# Side-chain requirements of a minibinder against a Saprospirales DUF3887 protein

A phenylalanine in one of the target's strands gives this site its character: its backbone pairs with a strand of the binder, and it also takes part in the nonpolar packing nearby. The target is a DUF3887 domain-containing protein from Saprospirales, and the binder is a 67-residue minibinder. All structures and changes in binding described here are predicted by computation, and none has been measured.

Target sequence: MKALISLGLLFLIASPRAMSQKTPDELIRDFFALYEENKPAEAIDLLYSTNSEEWLEQIQDNINQVKSKFQDLQQIVGTYYGHEKLNDADLGSCFKTIIYLVKYDRQPIRFIFQYYKPQKDWRLYGFSYDDNILDDHEELLKQKLVE

Starting binder: MSKREVIREAYLILRERGEDDEIPFEVDGKRYVIEYNAKSDSAIVYEEDNPRGMSFITPEQVDNGLI

Co-folded model of the target and the binder:
């Protein structure tokens, strides 16, 4: 008398494919991919999508302001031509600040991303941009000229 | 005062008012506006008449001393 072997049992004991949370660099790469597709508003939404649904509901008006300011930026500085990571800094293993130079037709703009990992997933903690790169570069040069 | 210190002081003034409001300020010869949203307890800082700078300020950043 032969026992029946269920094929369905093999599916239940198979290890699920490991799900990796994205690193800050991977999240920023996805942001710039949408920007390169001429979808800057969707790129902003992607940045903040790492935050809780409850927080997103509270800050939706602020996200809309960020989108509006981002659109105003693009009108002034011209066509996007790419980006370059300048530097990053870690605060332990759970907080990271990352600085990019974003290249536009008329001038570069510095983008600053901050990410926080309170548990297993990275979330956007801060986002800003400015055109102060020339002043900061000049200050670094002045420091090197002393001694 | 540094730009971060000025922004922090302006934010705390607006948080104390507890309603949607804005304050102009100046640092190093550049004019800025901070706009506070009472619903989110958050603010956006941008350069007045110059769309090349923007920062989103959260209460968590201020409370943790990152601003």
């Amino acid at each position: 008398m032969k026992a029946l072997i269920s094929l369905g049992l093999l599916f239940l004991i198979a290890s699920p494919r490991a799900m990796s949370q994205k690193t800050p660099d991977e999240l920023i790469r996805d942001f710039f991919a949408l920007y390169e597709e001429n979808k800057p508003a969707e790129a902003i939404d992607l940045l903040y999508s790492t935050n809780s649904e409850e927080w997103l509901e509270q800050i939706q008006d602020n996200i809309n302001q960020v989108k509006s300011k981002f659109q105003d930026l693009q009108q002034i500085v011209g066509t996007y031509y790419g980006h370059e990571k300048l530097n990053d800094a870690d605060l332990g293993s759970c907080f990271k600040t990352i600085i990019y130079l974003v290249k536009y037709d008329r001038q570069p703009i510095r983008f600053i991303f901050q990410y926080y990992k309170p548990q297993k997933d990275w979330r956007l903690y801060g986002f800003s941009y400015d055109d102060n790169i020339l002043d900061d570069h000049e200050e670094l040069l002045k420091q090197k000229l002393v001694e | 005062m540094s730009k971060r210190e000025v922004i922090r002081e302006a934010y705390l003034i607006l948080r104390e008012r507890g309603e949607d409001d804005e304050i102009p300020f100046e640092v190093d010869g550049k004019r800025y506006v901070i706009e506070y949203n009472a619903k989110s307890d958050s603010a956006i800082v941008y350069e007045e008449d110059n769309p090349r700078g923007m920062s989103f300020i959260t209460p968590e950043q201020v409370d943790n001393g990152l601003i």

In the starting model, Met54 and Phe56 of the binder's fourth strand form backbone hydrogen bonds with target Tyr129 and Phe127, respectively. The binder's third strand lies against the target helix bearing Gln65, Val66 and Lys69, while its second helix and tail gather around target Tyr125. Each candidate is made from, and compared with, the running best, initially the starting design. All substitutions are in the binder.

## 1. Positions 40, 54, 60 and 66

Together, Ser40Ala, Met54Leu, Glu60Asp and Leu66Phe are predicted to impair binding. Alanine cannot make serine's hydrogen bond to target Asn62, although binder Asn37 now supplies one. Leu54 no longer reaches target Phe127, and the shorter Asp60 loses the salt bridge to target Arg123. Phe66 keeps leucine's partners. Any of these changes could contribute.

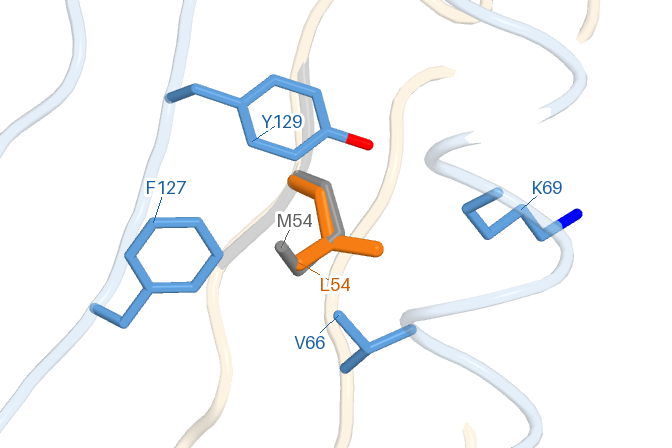
Met54Leu beside target Val66, Lys69, Phe127 and Tyr129, with the old side chain in gray, the new one in orange and target residues in blue. Here and below, any dashes link polar atoms that lie close in one sampled model; only those that persist from model to model count as bonds in the text.

## 2. Position 54

With Met54Val alone, predicted affinity falls. Valine suits a strand and preserves the backbone pairing with target Tyr129 but, like leucine, loses contact with target Phe127. Packing by the adjacent binder loop also shifts. Methionine's long, unbranched side chain probably provides reach that the branched alternatives lack.

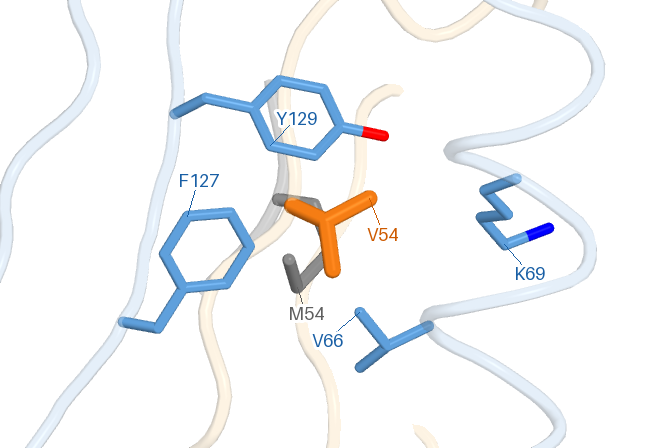
Met54Val among target Val66, Lys69, Phe127 and Tyr129.

## 3. Positions 30, 44 and 64

The candidate carrying Lys30Asp, Ile44Ser and Asn64Leu is expected to be a much weaker binder. It cannot be placed reliably on the target, so only the former contacts offer clues. Lys30 and Asn64 hydrogen-bond to target Asn132 and Tyr125, respectively, and Ile44 rests on target Gln65 and Val66. Reversing a charge, removing an amide and shrinking a nonpolar side chain may undermine separate parts of the interface at once.

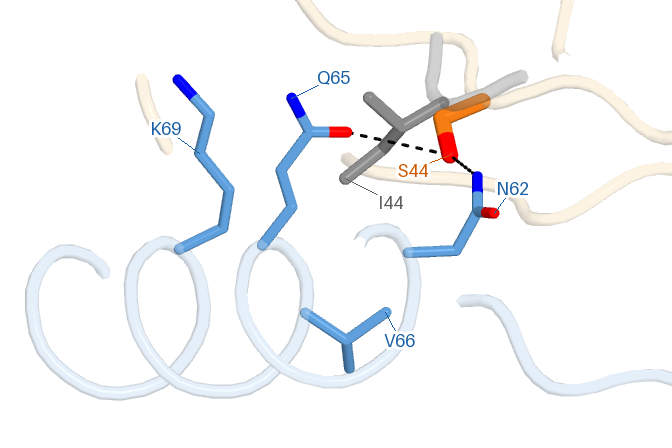
Ile44Ser with target Asn62, Gln65, Val66 and Lys69.

## 4. Positions 37, 39, 51 and 52

Asn37His, Lys39Met, Pro51Glu and Arg52Lys are jointly predicted to be severely damaging. In the loop before the fourth strand, Glu51 and Lys52 gain salt bridges to target Lys69 and Asp131, but Glu51 also approaches the like charge of target Asp72. Farther away, binder Phe56 loses its backbone pairing and binder Glu60 its salt bridge. The new ion pairs apparently cannot offset this wider disturbance.

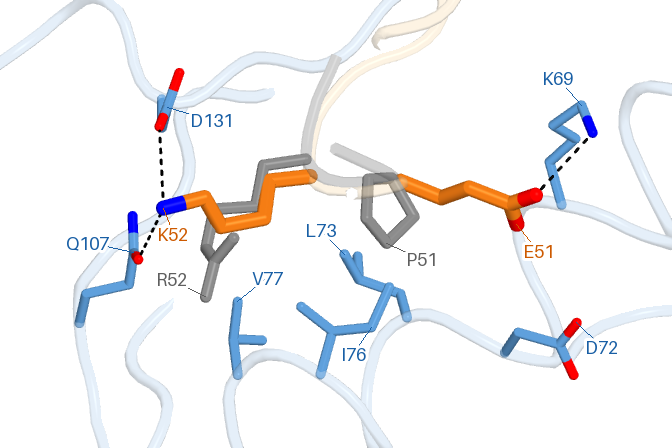
Arg52Lys and Pro51Glu near target Lys69, Asp72, Ile76, Gln107 and Asp131.

## 5. Positions 10, 44, 53 and 61

Predicted affinity falls with Ala10Leu, Ile44Thr, Gly53Thr and Gln61Met. Thr44 gains a hydrogen bond to target Gln65 but leaves target Val66, while Thr53 settles against target Asp130. Met61 stays on target Tyr125, and position 10, in the first helix, has no persistent target contact. Reduced nonpolar surface at position 44 is one possible cause, but its effect is not isolated.

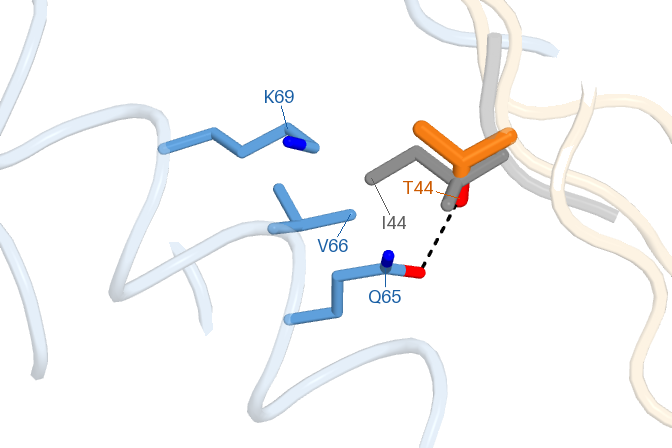
Ile44Thr beside target Gln65, Val66 and Lys69.

## 6. Position 61

Gln61Arg, in the second helix, is predicted to impair binding. Locally, arginine looks productive: it remains on target Tyr125, reaches target Gly126 and hydrogen-bonds to target Gln114. However, binder Arg52 exchanges target Leu73 and Ile109 for Val77, and binder Thr58 leaves target Trp55. Accommodating the long, charged side chain may cost packing elsewhere.

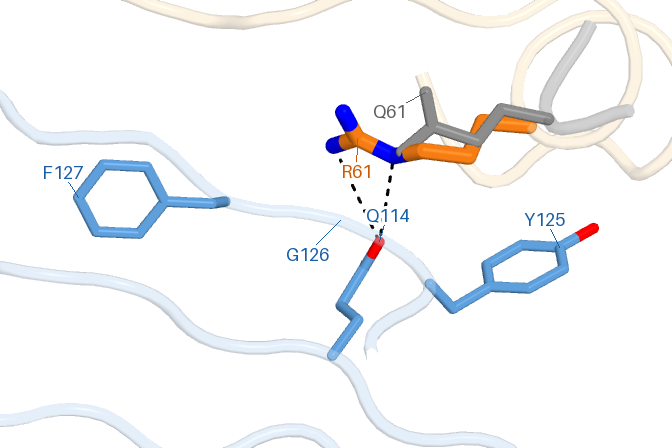
Gln61Arg with target Gln114, Tyr125, Gly126 and Phe127.

## 7. Positions 42, 43, 47 and 56

Combining Ser42Pro, Ala43Arg, Glu47Ile and Phe56Lys makes predicted affinity fall steeply. No dependable model of the complex emerges. Proline could distort the third strand, and lysine puts a charge where Phe56 nestles against target Tyr48, Ile59 and Asn62. Any relief from removing Glu47's charge near target Asp131 appears to be overwhelmed.

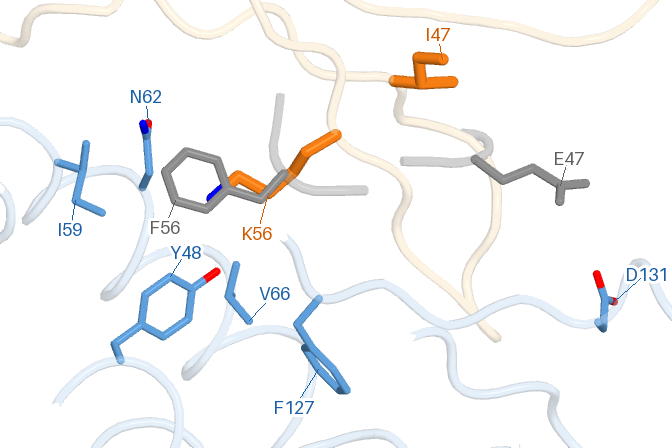
Phe56Lys and Glu47Ile with target Tyr48, Ile59, Asn62, Phe127 and Asp131.

## 8. Positions 35, 44, 53 and 64

Glu35His, Ile44Tyr, Gly53His and Asn64Ile are predicted to impair binding greatly. The binder's placement is again uncertain. Rings at positions 44 and 53 might crowd the interface, while the hydrogen bonds from Glu35 to target Gln65 and from Asn64 to target Tyr125 are put at risk. The starting design remains the running best.

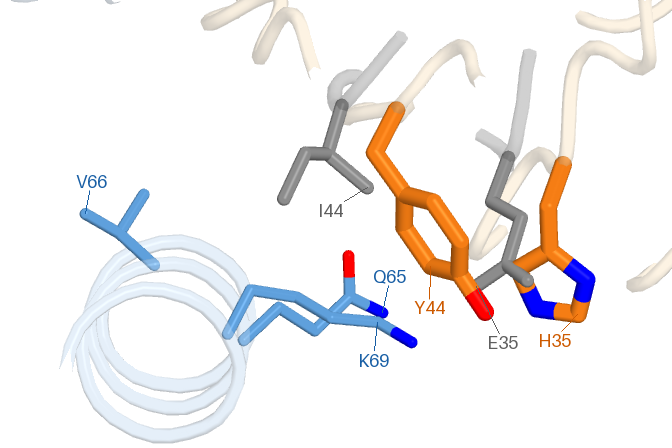
Ile44Tyr and Glu35His near target Gln65, Val66 and Lys69.

## 9. Position 53

Gly53Asn is predicted to improve binding, and this candidate becomes the running best. At the start of the fourth strand, glycine only grazes target Tyr129 and Asp130. Asparagine lies against Asp130 and hydrogen-bonds to target Asp131, while binder Arg52 adds packing with target Gln107. A neutral amide plausibly suits this acidic patch because it can donate a hydrogen bond with modest bulk.

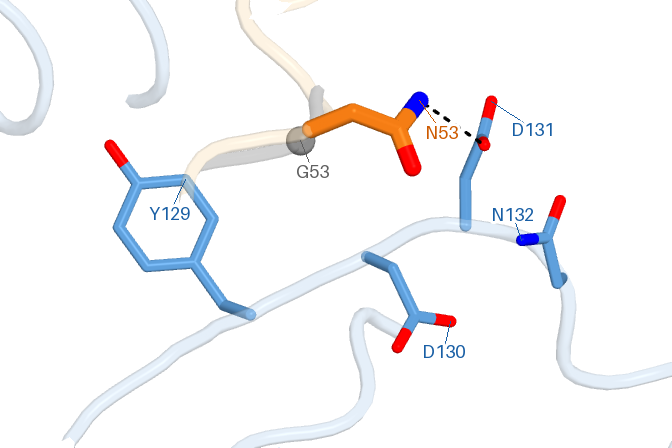
Gly53Asn beside target Tyr129, Asp130, Asp131 and Asn132.

## 10. Positions 35, 43, 56 and 64

With Glu35Lys, Ala43Val, Phe56His and Asn64Met, the design is expected to be a weaker binder. His56 retains the backbone pairing and hydrogen-bonds to target Tyr48, but loses target Ile59. Lys35 and Met64 replace hydrogen bonds with simple packing, Val43 remains peripheral, and binder Glu60 loses its salt bridge. Histidine may be too polar for this position, although the other losses could matter as much.

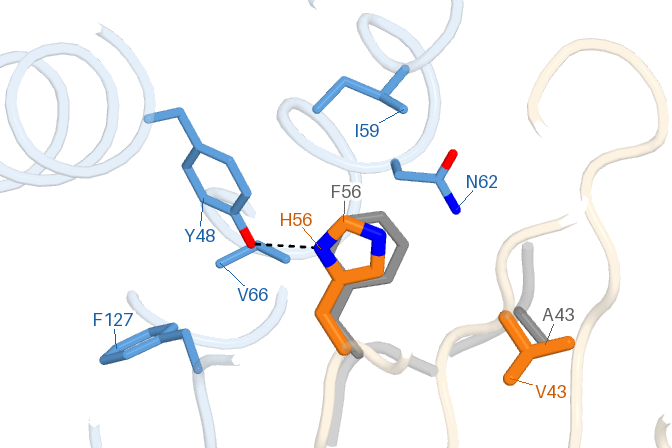
Phe56His and Ala43Val with target Tyr48, Ile59, Asn62 and Phe127.

## 11. Positions 42, 46 and 67

Ser42Ala, Tyr46Phe and Ile67Val are predicted to be tolerated, with no clear gain, and are not retained. Position 42 only brushes the target, position 67 has no lasting contact, and either ring at position 46 lies against target Lys69. Binder Ile44 loses target Val66 without evident cost, suggesting that this contact is dispensable.

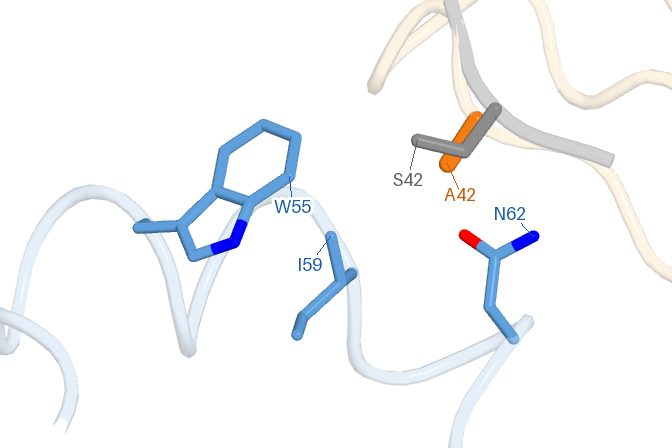
Ser42Ala near target Trp55, Ile59 and Asn62.

## 12. Positions 33, 46 and 61

Val33Ile, Tyr46Phe and Gln61Met leave predicted affinity essentially unchanged, so the running best stands. Position 33 does not engage the target, and Phe46 keeps target Lys69. Met61 preserves packing against target Tyr125 but gives up the hydrogen bond that Gln61 makes to target Gln114 in the running best. That bond seems to contribute little.

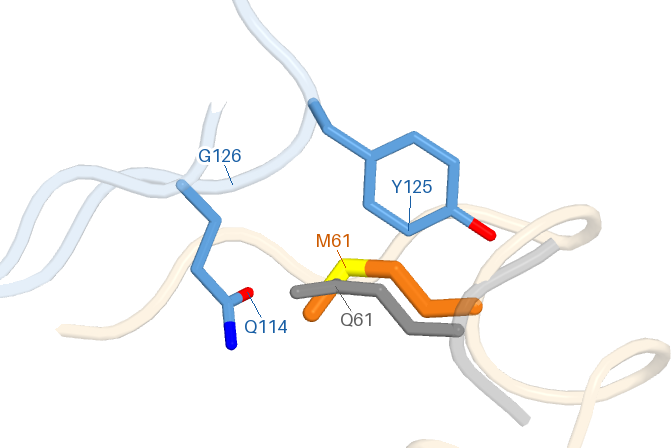
Gln61Met beside target Gln114, Tyr125 and Gly126.

## 13. Position 46

On its own, Tyr46Phe is predicted to be neutral and does not displace the running best. Both side chains extend from the third strand to meet target Lys69. The ring thus appears sufficient for this contact, with little role for the hydroxyl.

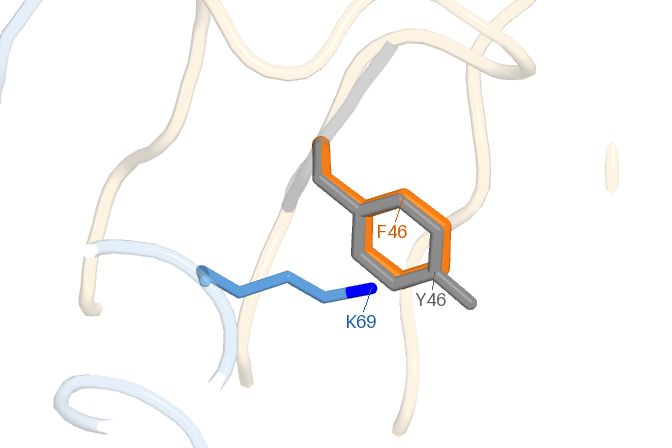
Tyr46Phe against target Lys69.

## 14. Positions 35, 42, 46 and 66

Predicted affinity rises with Glu35Asp, Ser42Ala, Tyr46Phe and Leu66Met, and all four join Asn53 in the running best. The shorter Asp35 still hydrogen-bonds to target Gln65, and Met66, in the tail, keeps target Phe95 and Tyr125. Since Ala42 and Phe46 appear earlier without benefit, a better fit at position 35 or 66 is plausible. The largely unchanged contacts do not explain the gain.

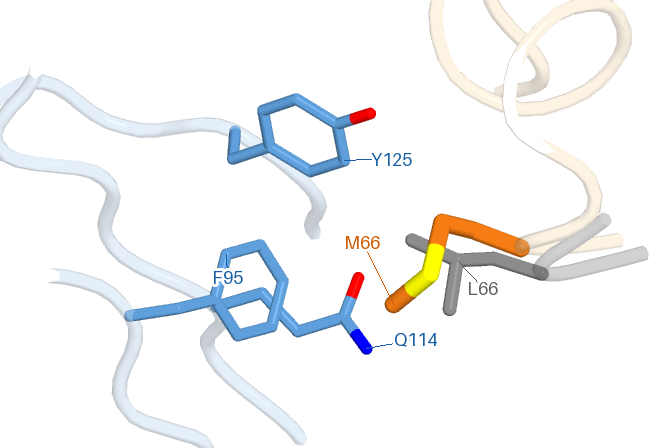
Leu66Met with target Phe95, Gln114 and Tyr125.

## 15. Positions 30, 43, 60 and 64

The combination of Lys30Leu, Ala43Pro, Glu60Ala and Asn64Arg is predicted to be highly damaging. It removes the running best's salt bridges from Lys30 to target Asp135 and from Glu60 to target Arg123. Arg64 fails to replace asparagine's hydrogen bond to target Tyr125, and binder Met66 leaves target Phe95. The second helix probably loses much of its hold, and proline may also disturb the third strand.

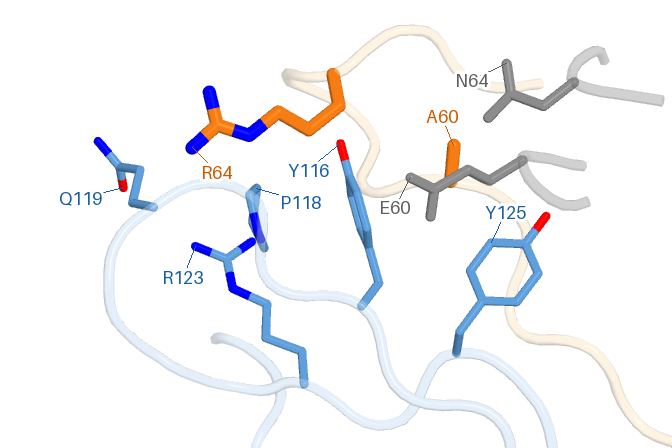
Glu60Ala and Asn64Arg near target Tyr116, Arg123 and Tyr125.

## 16. Positions 11, 27 and 61

Tyr11Met, Val27Ala and Gln61Met are predicted to be advantageous and are carried into the running best. Met61 trades the hydrogen bond to target Gln114 for packing that spans target Tyr125 and Gly126. Target Asp131 now bonds to binder Asn50 and the backbone of binder Arg52, in place of Asn53. Positions 11 and 27 make no sustained target contact, but because Met61 brings no gain in earlier combinations, they may help by adjusting the binder's fold.

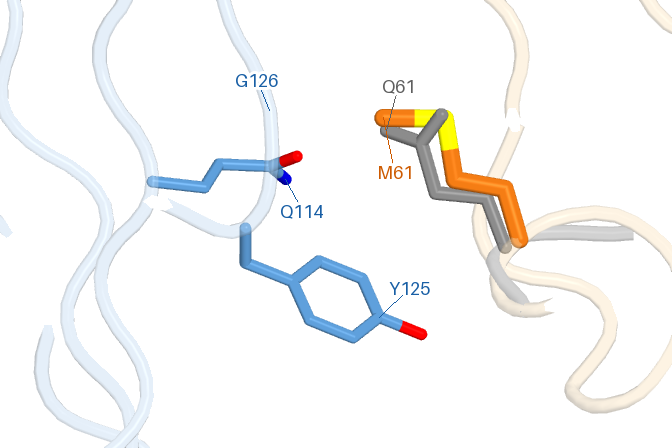
Gln61Met with target Gln114, Tyr125 and Gly126.

## 17. Positions 50, 54, 56 and 66

A far weaker binder is expected from Asn50Tyr, Met54Tyr, Phe56Ser and Met66Ile. The modelled complex is too uncertain to show new contacts. Serine removes the ring that meets target Tyr48 and Ile59, while tyrosine may be too broad for methionine's place by target Val66 and Phe127. Replacing Asn50, a partner of target Asp131, could add to the cost.

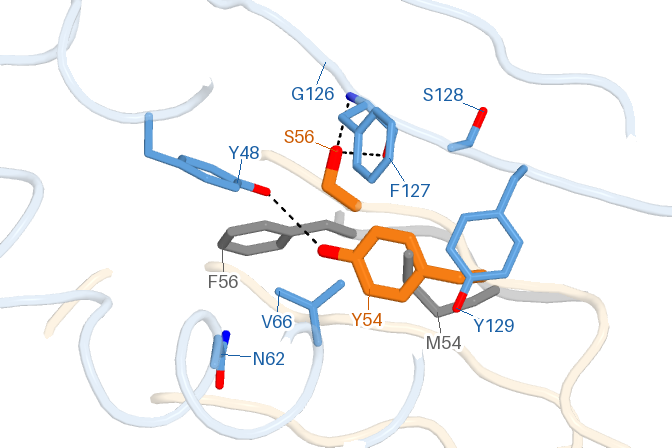
Met54Tyr and Phe56Ser among target Tyr48, Asn62, Val66, Phe127 and Tyr129.

## 18. Position 56

Phe56Tyr alone is predicted to impair binding severely. The backbone still pairs with target Phe127 and the ring still meets target Tyr48 and Asn62, but contact with target Ile59 disappears, as it does with histidine. Binder Arg52 also loses its backbone bond to target Asp131. The likely inference is that this pocket accommodates a polar group poorly, in contrast to the setting of binder position 46, where a hydroxyl makes little difference.

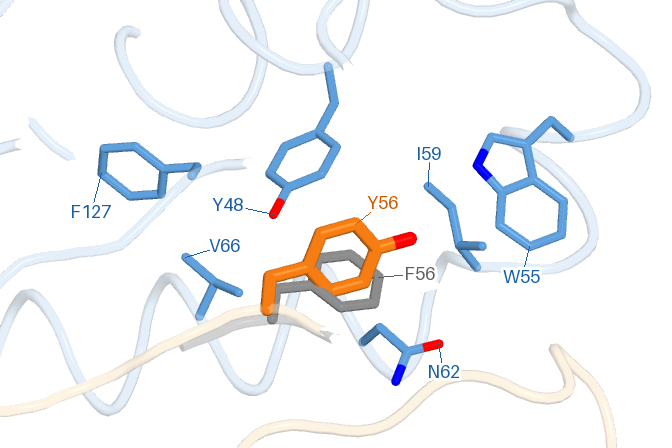
Phe56Tyr among target Tyr48, Trp55, Ile59, Asn62 and Phe127.

## The resulting design

The best design overall is candidate 16, which is expected to be a much stronger binder than the start. It carries Tyr11Met, Val27Ala, Glu35Asp, Ser42Ala, Tyr46Phe, Gly53Asn, Gln61Met and Leu66Met.

Final binder: MSKREVIREAMLILRERGEDDEIPFEADGKRYVIDYNAKSDAAIVFEEDNPRNMSFITPEMVDNGMI

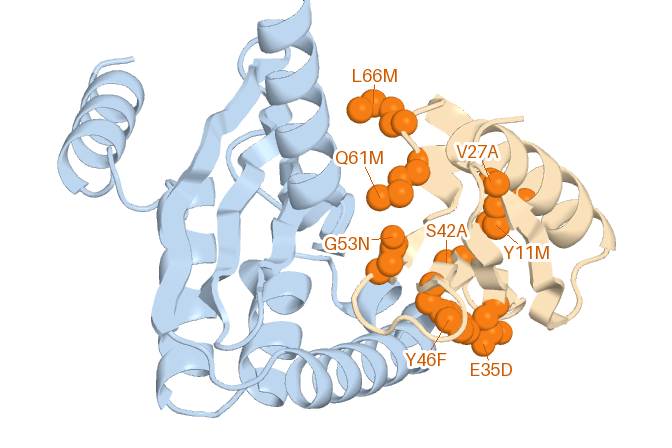
The whole final complex, with the target in pale blue, the binder in pale orange and side chains that differ from the start as orange spheres.

## What the target asks of a binder

The predictions favor a binder strand that pairs with target Phe127 and Tyr129 and carries closely fitting nonpolar side chains. Single substitutions give the clearest evidence: binder position 56 prefers phenylalanine, which reaches target Ile59, and position 54 prefers methionine, which reaches target Phe127. Beside them, asparagine is favored over glycine at position 53, facing target Asp130 and Asp131.

Support for the surrounding positions comes mostly from combined substitutions and is less certain. Around target Tyr125, the favored binder keeps Glu60 for its salt bridge to target Arg123, Asn64 for hydrogen bonding and an uncharged residue at position 61, with Met66 on nearby target Phe95. Along the target helix, it presents Asp35, Ile44 and either phenylalanine or tyrosine at position 46. It also retains Lys30, Pro51 and Arg52.

The predictions disfavor polar or charged replacements for binder Phe56, shorter branched residues at position 54 and arginine at position 61, and probably also proline in the third strand. They give little reason to pursue a new hydrogen bond or salt bridge at the expense of the existing strand pairing and nonpolar packing.